Q: One phenylalanine on a helix of the target, the lambda repressor-like protein PtxR from Gammaproteobacteria, touches both chains of the starting antibody Fv.

The target sequence is: MSQNIFELFTDDPVEFNMKHLKAQLFMVLITLIRQKGWNQATAAHELSITKPRMSNLFKGYLDKFSIDALLHMLVRIGYKVDADFDPENKALPLVINLKKAML

The starting design is: VH: EVQLVQSGAEVKKPGSSVKVSCKASGYTSNLPNANWVRQAPGQGLEWMGEILLFVGLSFYAQKFQGRVTITADKSTSTAYMELSSLRSEDTAVYYCARDEGDDDDDIERNYWGQGTTVTVSS VL: DIQMTQSPSSLSASVGDRVTITCRISENDDDEVAWYQQKPGKAPKLLIYAASKLADGVPSRFSGSGSGTDFTLTISSLQPEDFATYYCQHYDINEWTFGQGTKLEIK

Predicted structure:
Amino acid sequence: MSQNIFELFTDDPVEFNMKHLKAQLFMVLITLIRQKGWNQATAAHELSITKPRMSNLFKGYLDKFSIDALLHMLVRIGYKVDADFDPENKALPLVINLKKAML
Amino acid sequence: EVQLVQSGAEVKKPGSSVKVSCKASGYTSNLPNANWVRQAPGQGLEWMGEILLFVGLSFYAQKFQGRVTITADKSTSTAYMELSSLRSEDTAVYYCARDEGDDDDDIERNYWGQGTTVTVSS
Amino acid sequence: DIQMTQSPSSLSASVGDRVTITCRISENDDDEVAWYQQKPGKAPKLLIYAASKLADGVPSRFSGSGSGTDFTLTISSLQPEDFATYYCQHYDINEWTFGQGTKLEIK
């Protein structure tokens, strides 16, 4: 059975899933920033990052951001990350939630 | 060498729609968006909206909200702009534009398609 | 909404002249300004970004300056190929806005 060389080297499951998560976090952050109505300068100030870095976020330069950095920005915009673990739930034992912080 | 190639000229009747395509060739990983800009005869440049290709999110200028839809096909590196309910004042050259590089570099490039003439006449 | 006003609307100059085109932005927003050159029948070409940074491949006779609400494009020694219409642009994560253009004619 022959295989396409790109199929063997294009999708590392770990790398693919981590990039997919980054893309989802980018989409969430961009959507939330747009819903706030902030311009670039305001968004950068509110998230405590530089204006060039804010521009890189909107350009989707995934390799310039760690998942930690993206989560940090989500916390600054007013969200918290919660994990719900139920080992008795075989189908869905862990759920990670992004919720508005109630203060 | 990145090239943006747009679909050909179109003649449309009022009330119809037009869909213009913009295909990137000579691909680099640094083309994360597509912007659409139009220019009516003898007039200046007018931004219509953009799509962030990596997440498929589209944003529109308020003037075109409700009439424009910007989409993309990541597998073919093609962006699309559809403008509905055409009027004679929509007669213009429609351009796509895409960026390359990041803000940390001293060099920034952007690329423009050749333009697509859309003529709306009865 | 940001509004951009270029001045002058048109001008004539001779080869070798120093030319200055100005752009005023309605809101106090700094450094996210670009300048474009457009020749008849052609797409715009980026000259300057971030108010003062020269785009790749652009001759050094082009320069940009300014901050806040007032920005300028300068051509230090006008060449025959510089006849064109010039546009300023404000770019932001929310939108792009263009000035109305300045037509430069070579005497």

How should I read what follows?

A: Every structure and every effect on binding here is inferred by computation, not observed. H: and L: mark the binder's heavy and light chains, target residues have no prefix, and numbering runs sequentially along each chain. That phenylalanine is Phe58.

Q: Does H:L57A/H:D104G weaken or strengthen the association?

A: It is predicted to weaken it. In CDR-H2, H:Leu57 rests against Ile30, whereas alanine only grazes Met27. In CDR-H3, H:Gly104 gains a backbone hydrogen bond to Asn56, but the pose shifts and H:Phe54 leaves Phe26, Ile30 and Lys59. Lost hydrophobic contact may outweigh the new bond, and the starting design stays.

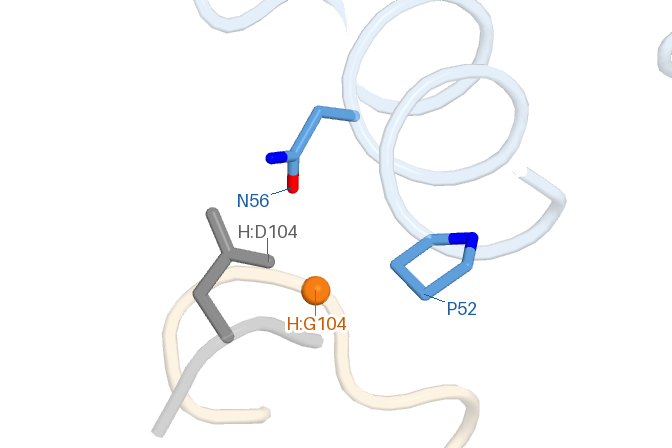
H:D104G beside Pro52 and Asn56, with the old side chain gray, the new one orange and target residues blue. The close-ups each come from a single predicted structure, whose polar contacts are dashed; the text counts only contacts that most of the models share.

Q: How does H:L52Y/H:L57I bind compared with the starting design?

A: More tightly in the prediction, making it the best design so far. In CDR-H2, H:Leu52 meets only Ile30, while tyrosine also reaches Phe26, Phe58 and Gly60 and hydrogen-bonds to the Phe58 backbone. H:Ile57 gives up Ile30 for light contact with Met27 and Thr31, and the shifted pose adds a salt bridge between H:Glu50 and Arg34. The ring plausibly fills this surface better, though the two replacements are not separated here.

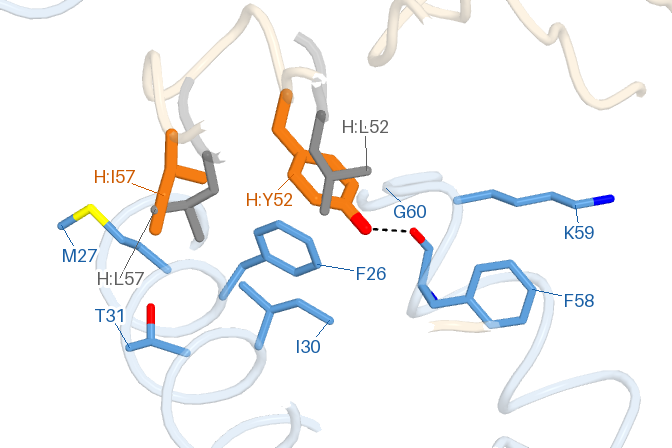
H:L52Y/H:L57I with Phe26, Met27, Ile30 and Phe58.

Q: Does H:F59Y weaken the interaction?

A: Yes, the modelled interaction weakens. Either ring lies against Arg34, so the local contacts don't explain it. Elsewhere, H:Glu108 and L:Tyr91 lose their packing against Lys59.

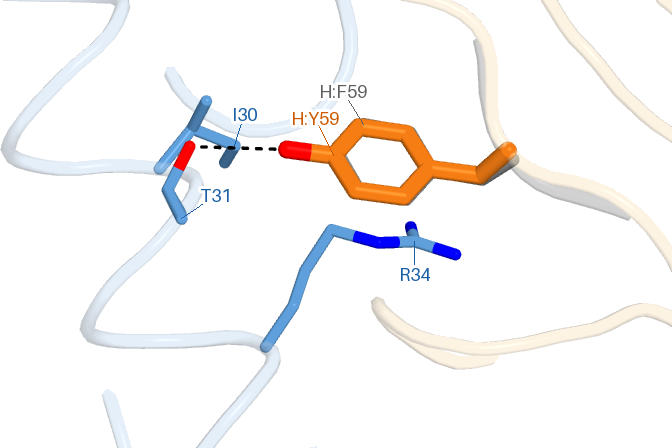
H:F59Y near Ile30, Thr31 and Arg34.

Q: Does L:N94G help or hurt?

A: It helps predicted binding and is carried forward. In CDR-L3, asparagine hydrogen-bonds with Arg34 and the Trp38 backbone, while glycine hardly meets the target. However, L:Glu32 gains a salt bridge to Lys59, and L:Tyr91 a hydrogen bond to the Phe58 backbone. Glycine's small size or flexibility may let nearby residues settle.

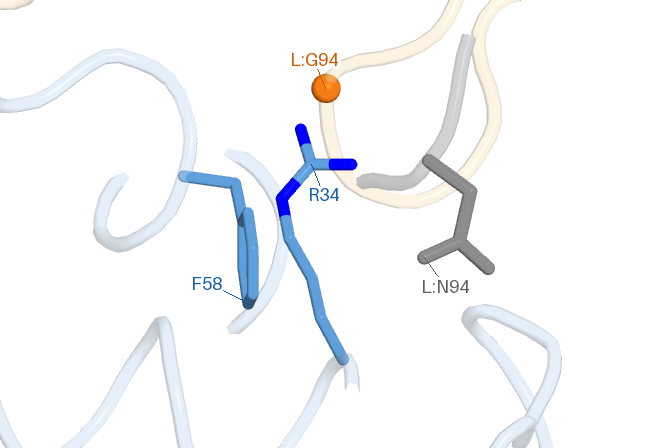
L:N94G near Arg34 and Phe58, with the old binder laid onto the new pose.

Q: What is the effect of H:G101Y on binding?

A: Strongly negative, as computed. This CDR-H3 glycine only brushes Tyr61, and tyrosine lies against both Tyr61 and Lys64. Yet the H:Glu50 bridge to Arg34 goes, as does the H:Tyr52 contact with Ile30, suggesting that bulk here disturbs more valuable interactions.

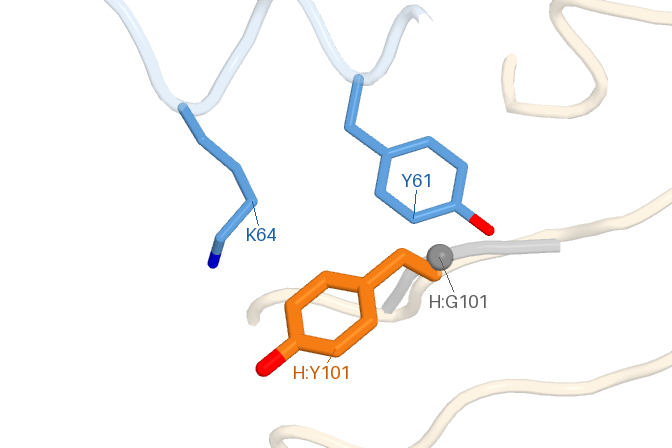
H:G101Y with Tyr61 and Lys64.

Q: Which way does affinity move with H:Y52F?

A: Sharply downward in the prediction. Removing the hydroxyl removes the hydrogen bond to the Phe58 backbone. The ring also leaves Phe26 and Ile30, and H:Glu50 loses its bridge to Arg34. The hydroxyl probably anchors the ring against the hydrophobic patch.

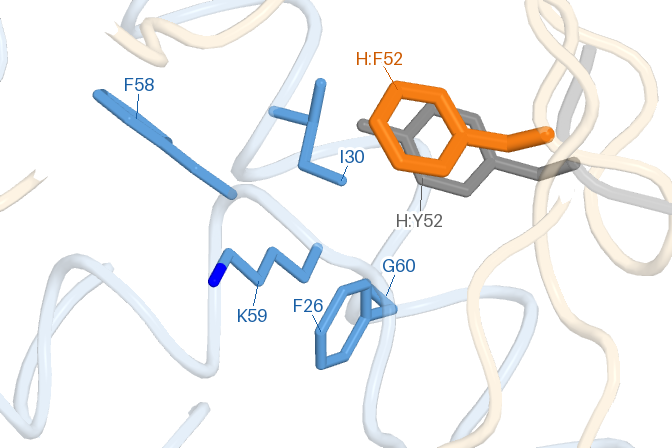
H:Y52F among Phe26, Ile30, Phe58, Lys59 and Gly60.

Q: Does H:I57L/H:E108D strengthen or weaken the association?

A: It weakens the computed association. Leucine touches Met27 just as isoleucine does. In CDR-H3, the shorter H:Asp108 keeps the salt bridge to Lys59 but no longer packs against it. The pose shifts, and L:Glu32 loses its links to Gln40, Ser55 and Lys59. Neither replacement can be blamed alone.

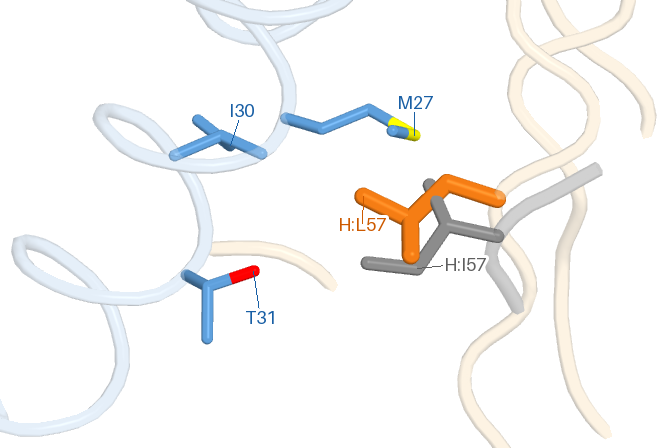
H:I57L near Met27, Ile30 and Thr31.

Q: How does L:D29N/L:D92L compare with the best design so far?

A: It is expected to bind more weakly. In CDR-L1, L:Asp29 hydrogen-bonds to Asn39 and, through its backbone, to Lys51; asparagine keeps neither bond. In CDR-L3, L:Leu92 still touches Asn39 but lacks the aspartate's bond to the Gln40 backbone. The pose shifts too. This polar edge seems to need those bonds.

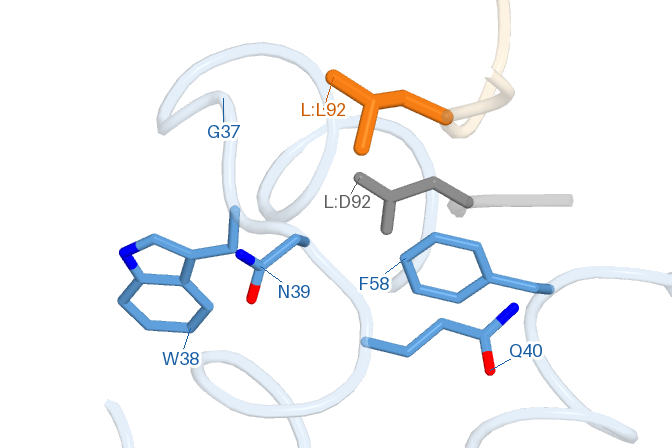
L:D92L beside Trp38, Asn39 and Gln40.

Q: Does L:D29E/L:D92N weaken the interaction?

A: Yes, the predicted loss is large. L:Glu29 keeps the charge but finds no stable contact, and L:Asn92 touches Asn39 without bonding to Gln40. The H:Glu50 bridge to Arg34 also disappears. Even close relatives apparently cannot stand in for this pair of aspartates.

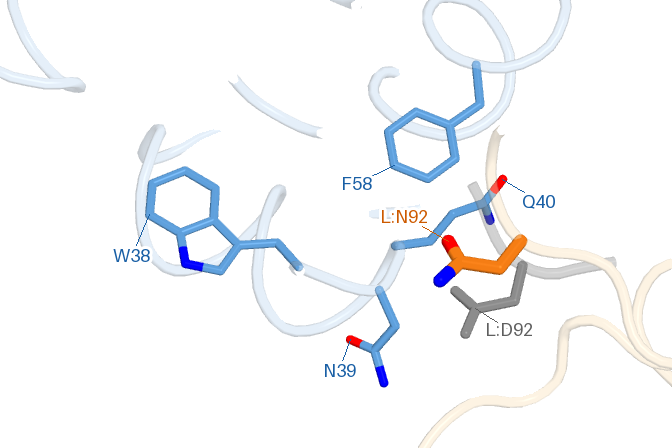
L:D92N with Trp38, Asn39, Gln40 and Phe58.

Q: Does L:D92E/L:I93L help or hurt?

A: Neither, by the prediction, so the variant is not kept. L:Glu92 preserves the bond to the Gln40 backbone. Next to it, L:Leu93 trades packing against Arg34 for Ala43 and Met54. Meanwhile L:Glu32 loses its bonds to Gln40 and Lys59, so gains and losses may cancel.

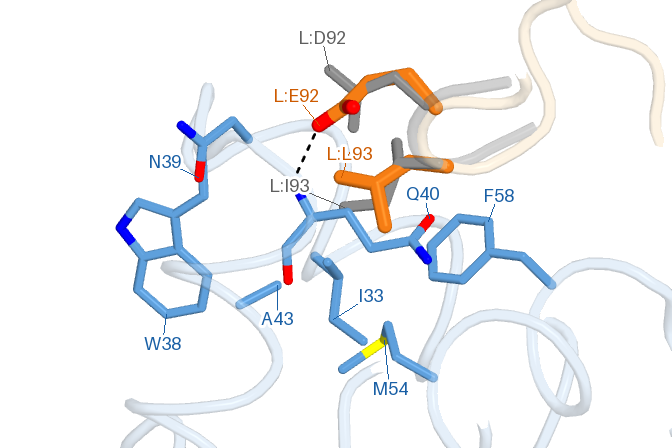
L:D92E/L:I93L among Asn39, Gln40, Ala43, Met54 and Phe58.

Q: What effect does H:P32S/L:G94A have on binding?

A: A strongly negative one in the model. In CDR-H1, proline sits against Gly60 and Tyr61; serine loses Tyr61 but bonds to the Lys59 backbone. L:Ala94, like glycine, scarcely touches the target. These small changes don't explain so large a drop, although either replacement could alter loop shape.

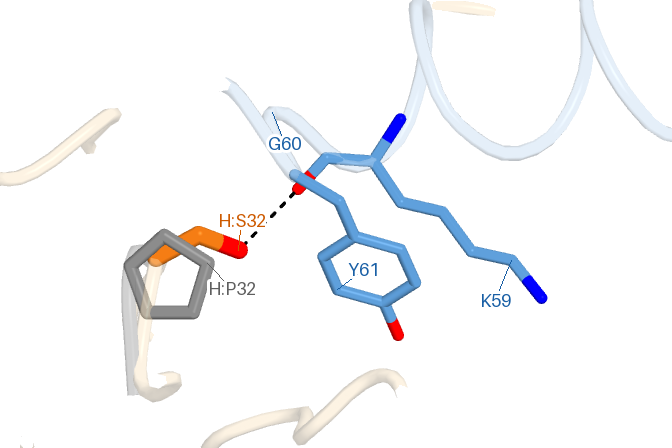
H:P32S beside Lys59, Gly60 and Tyr61.

Q: In which direction does L:Y91G move affinity?

A: Far downward, as modelled. This CDR-L3 tyrosine bonds to the Phe58 backbone and leans on Lys59. Glycine does neither and only skims Gln40, probably leaving a gap where the ring sits.

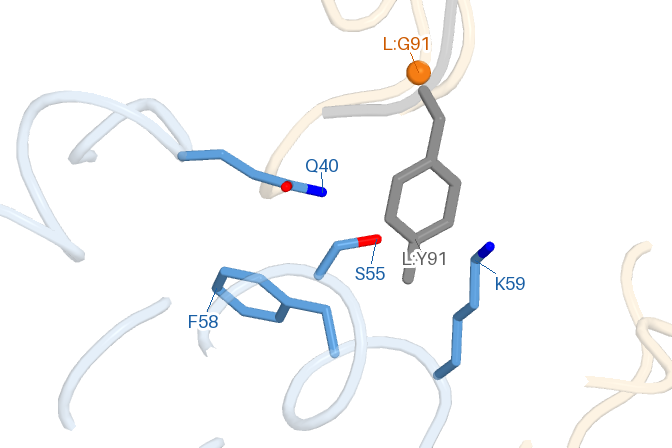
L:Y91G with Gln40, Ser55, Phe58 and Lys59.

Q: Does L:I93L alone weaken or strengthen the association?

A: It strengthens the predicted association and is kept. Leucine retains the backbone hydrogen bonds to Arg34 and Gln40 and the contacts with Asn39 and Phe58, while exchanging packing against Arg34 for Ala43 and Met54. Branching farther from the backbone seems to suit this pocket. The result also suggests that L:D92E offsets the gain in the earlier pair.

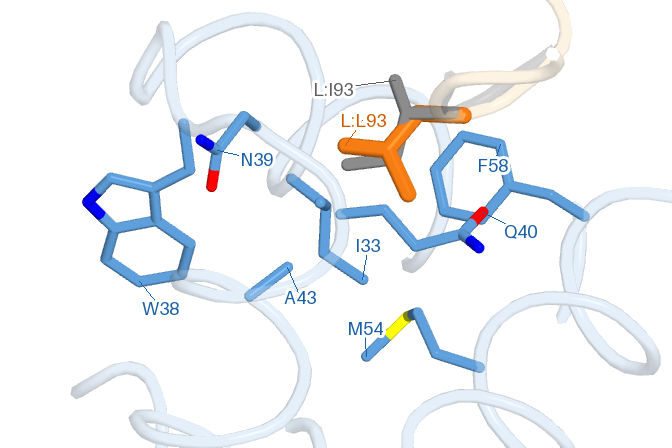
L:I93L among Gln40, Ala43, Met54 and Phe58.

Q: How does H:D103N bind compared with the best design so far?

A: About equally well in the prediction, so aspartate stays. In CDR-H3, H:Asp103 lies near the like-charged Asp63, while asparagine has no lasting contact. Any repulsion there appears to cost little.

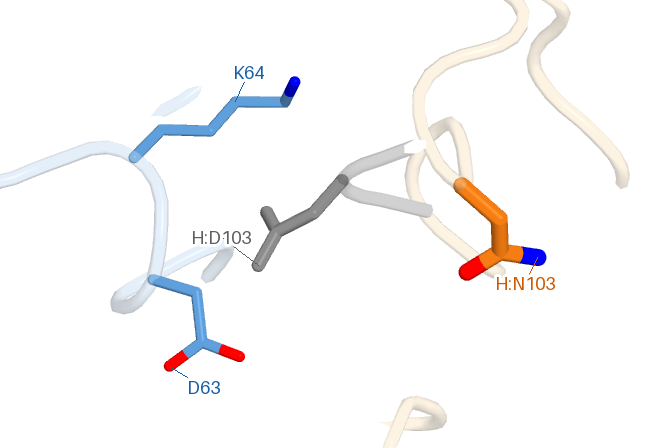
H:D103N near Asp63 and Lys64.

Q: Does L:D29V weaken the interaction?

A: Yes, greatly, as computed. Valine loses the bonds to Asn39 and Lys51, the pose shifts, and neighbouring L:Asp30 lets go of Gln40. This single replacement supports what the asparagine and glutamate variants suggest: both the length and the charge of aspartate may matter here.

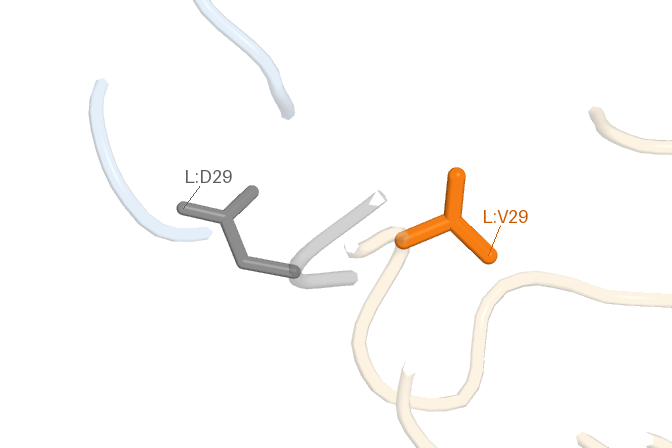
L:D29V with the old binder laid onto the new pose and no target residue close enough to draw.

Q: Does H:F54Y help or hurt?

A: It hurts predicted binding. In CDR-H2, phenylalanine nestles among Ala23, Phe26, Gly60 and Leu62. Tyrosine keeps only Ala23 of these, touching Leu8 and hydrogen-bonding to His20 instead. In the shifted pose, H:Pro32 loses Gly60 and Tyr61, and H:Asn33 its bond to the Lys59 backbone. The hydroxyl may draw the ring out of its nonpolar site.

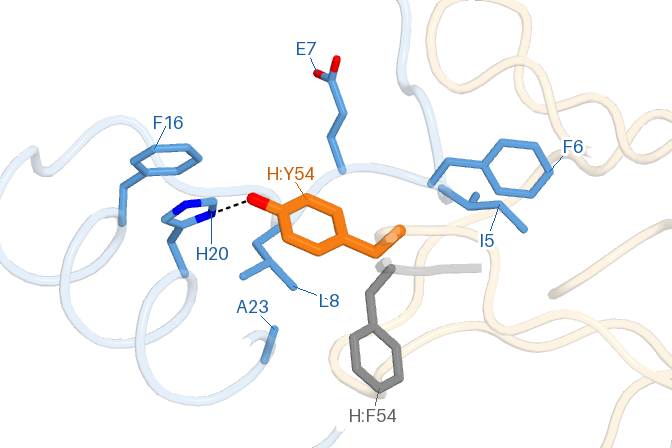
H:F54Y near Leu8, His20 and Ala23.

Q: Which design comes out best overall?

A: The one carrying H:L52Y/H:L57I/L:I93L/L:N94G. It is predicted to bind far better than the start, with a confidently modelled interface.

Its sequence is: VH: EVQLVQSGAEVKKPGSSVKVSCKASGYTSNLPNANWVRQAPGQGLEWMGEIYLFVGISFYAQKFQGRVTITADKSTSTAYMELSSLRSEDTAVYYCARDEGDDDDDIERNYWGQGTTVTVSS VL: DIQMTQSPSSLSASVGDRVTITCRISENDDDEVAWYQQKPGKAPKLLIYAASKLADGVPSRFSGSGSGTDFTLTISSLQPEDFATYYCQHYDLGEWTFGQGTKLEIK

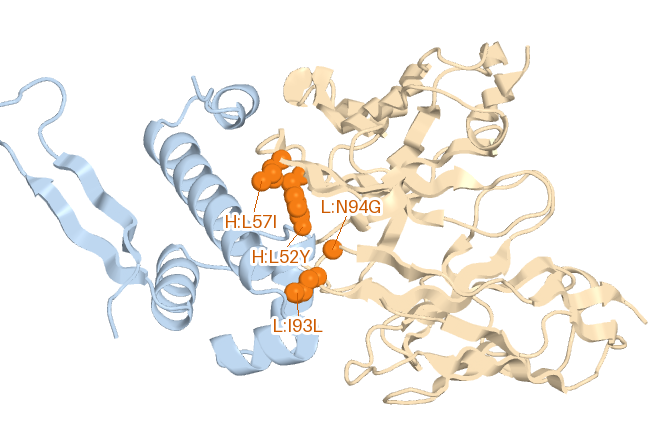
The whole final complex, with the target pale blue, the binder pale orange and side chains that differ from the start as orange spheres.

Q: What does this target want from a binder?

A: The predictions favor two tyrosines, H:Tyr52 and L:Tyr91, bonding to the Phe58 backbone. Around them they favor nonpolar side chains: H:Phe54 against Phe26 and Leu62, and L:Leu93 reaching Ala43 and Met54, with tiny L:Gly94 next door. At the polar edges they favor L:Asp29 and L:Asp92 by Asn39 and Gln40, and glutamates bridging to Arg34 and Lys59.

They argue against adding hydroxyls to H:Phe54 or H:Phe59, putting a large ring in place of H:Gly101, or trimming either anchoring tyrosine. A new local contact tends not to pay when established ones are lost elsewhere.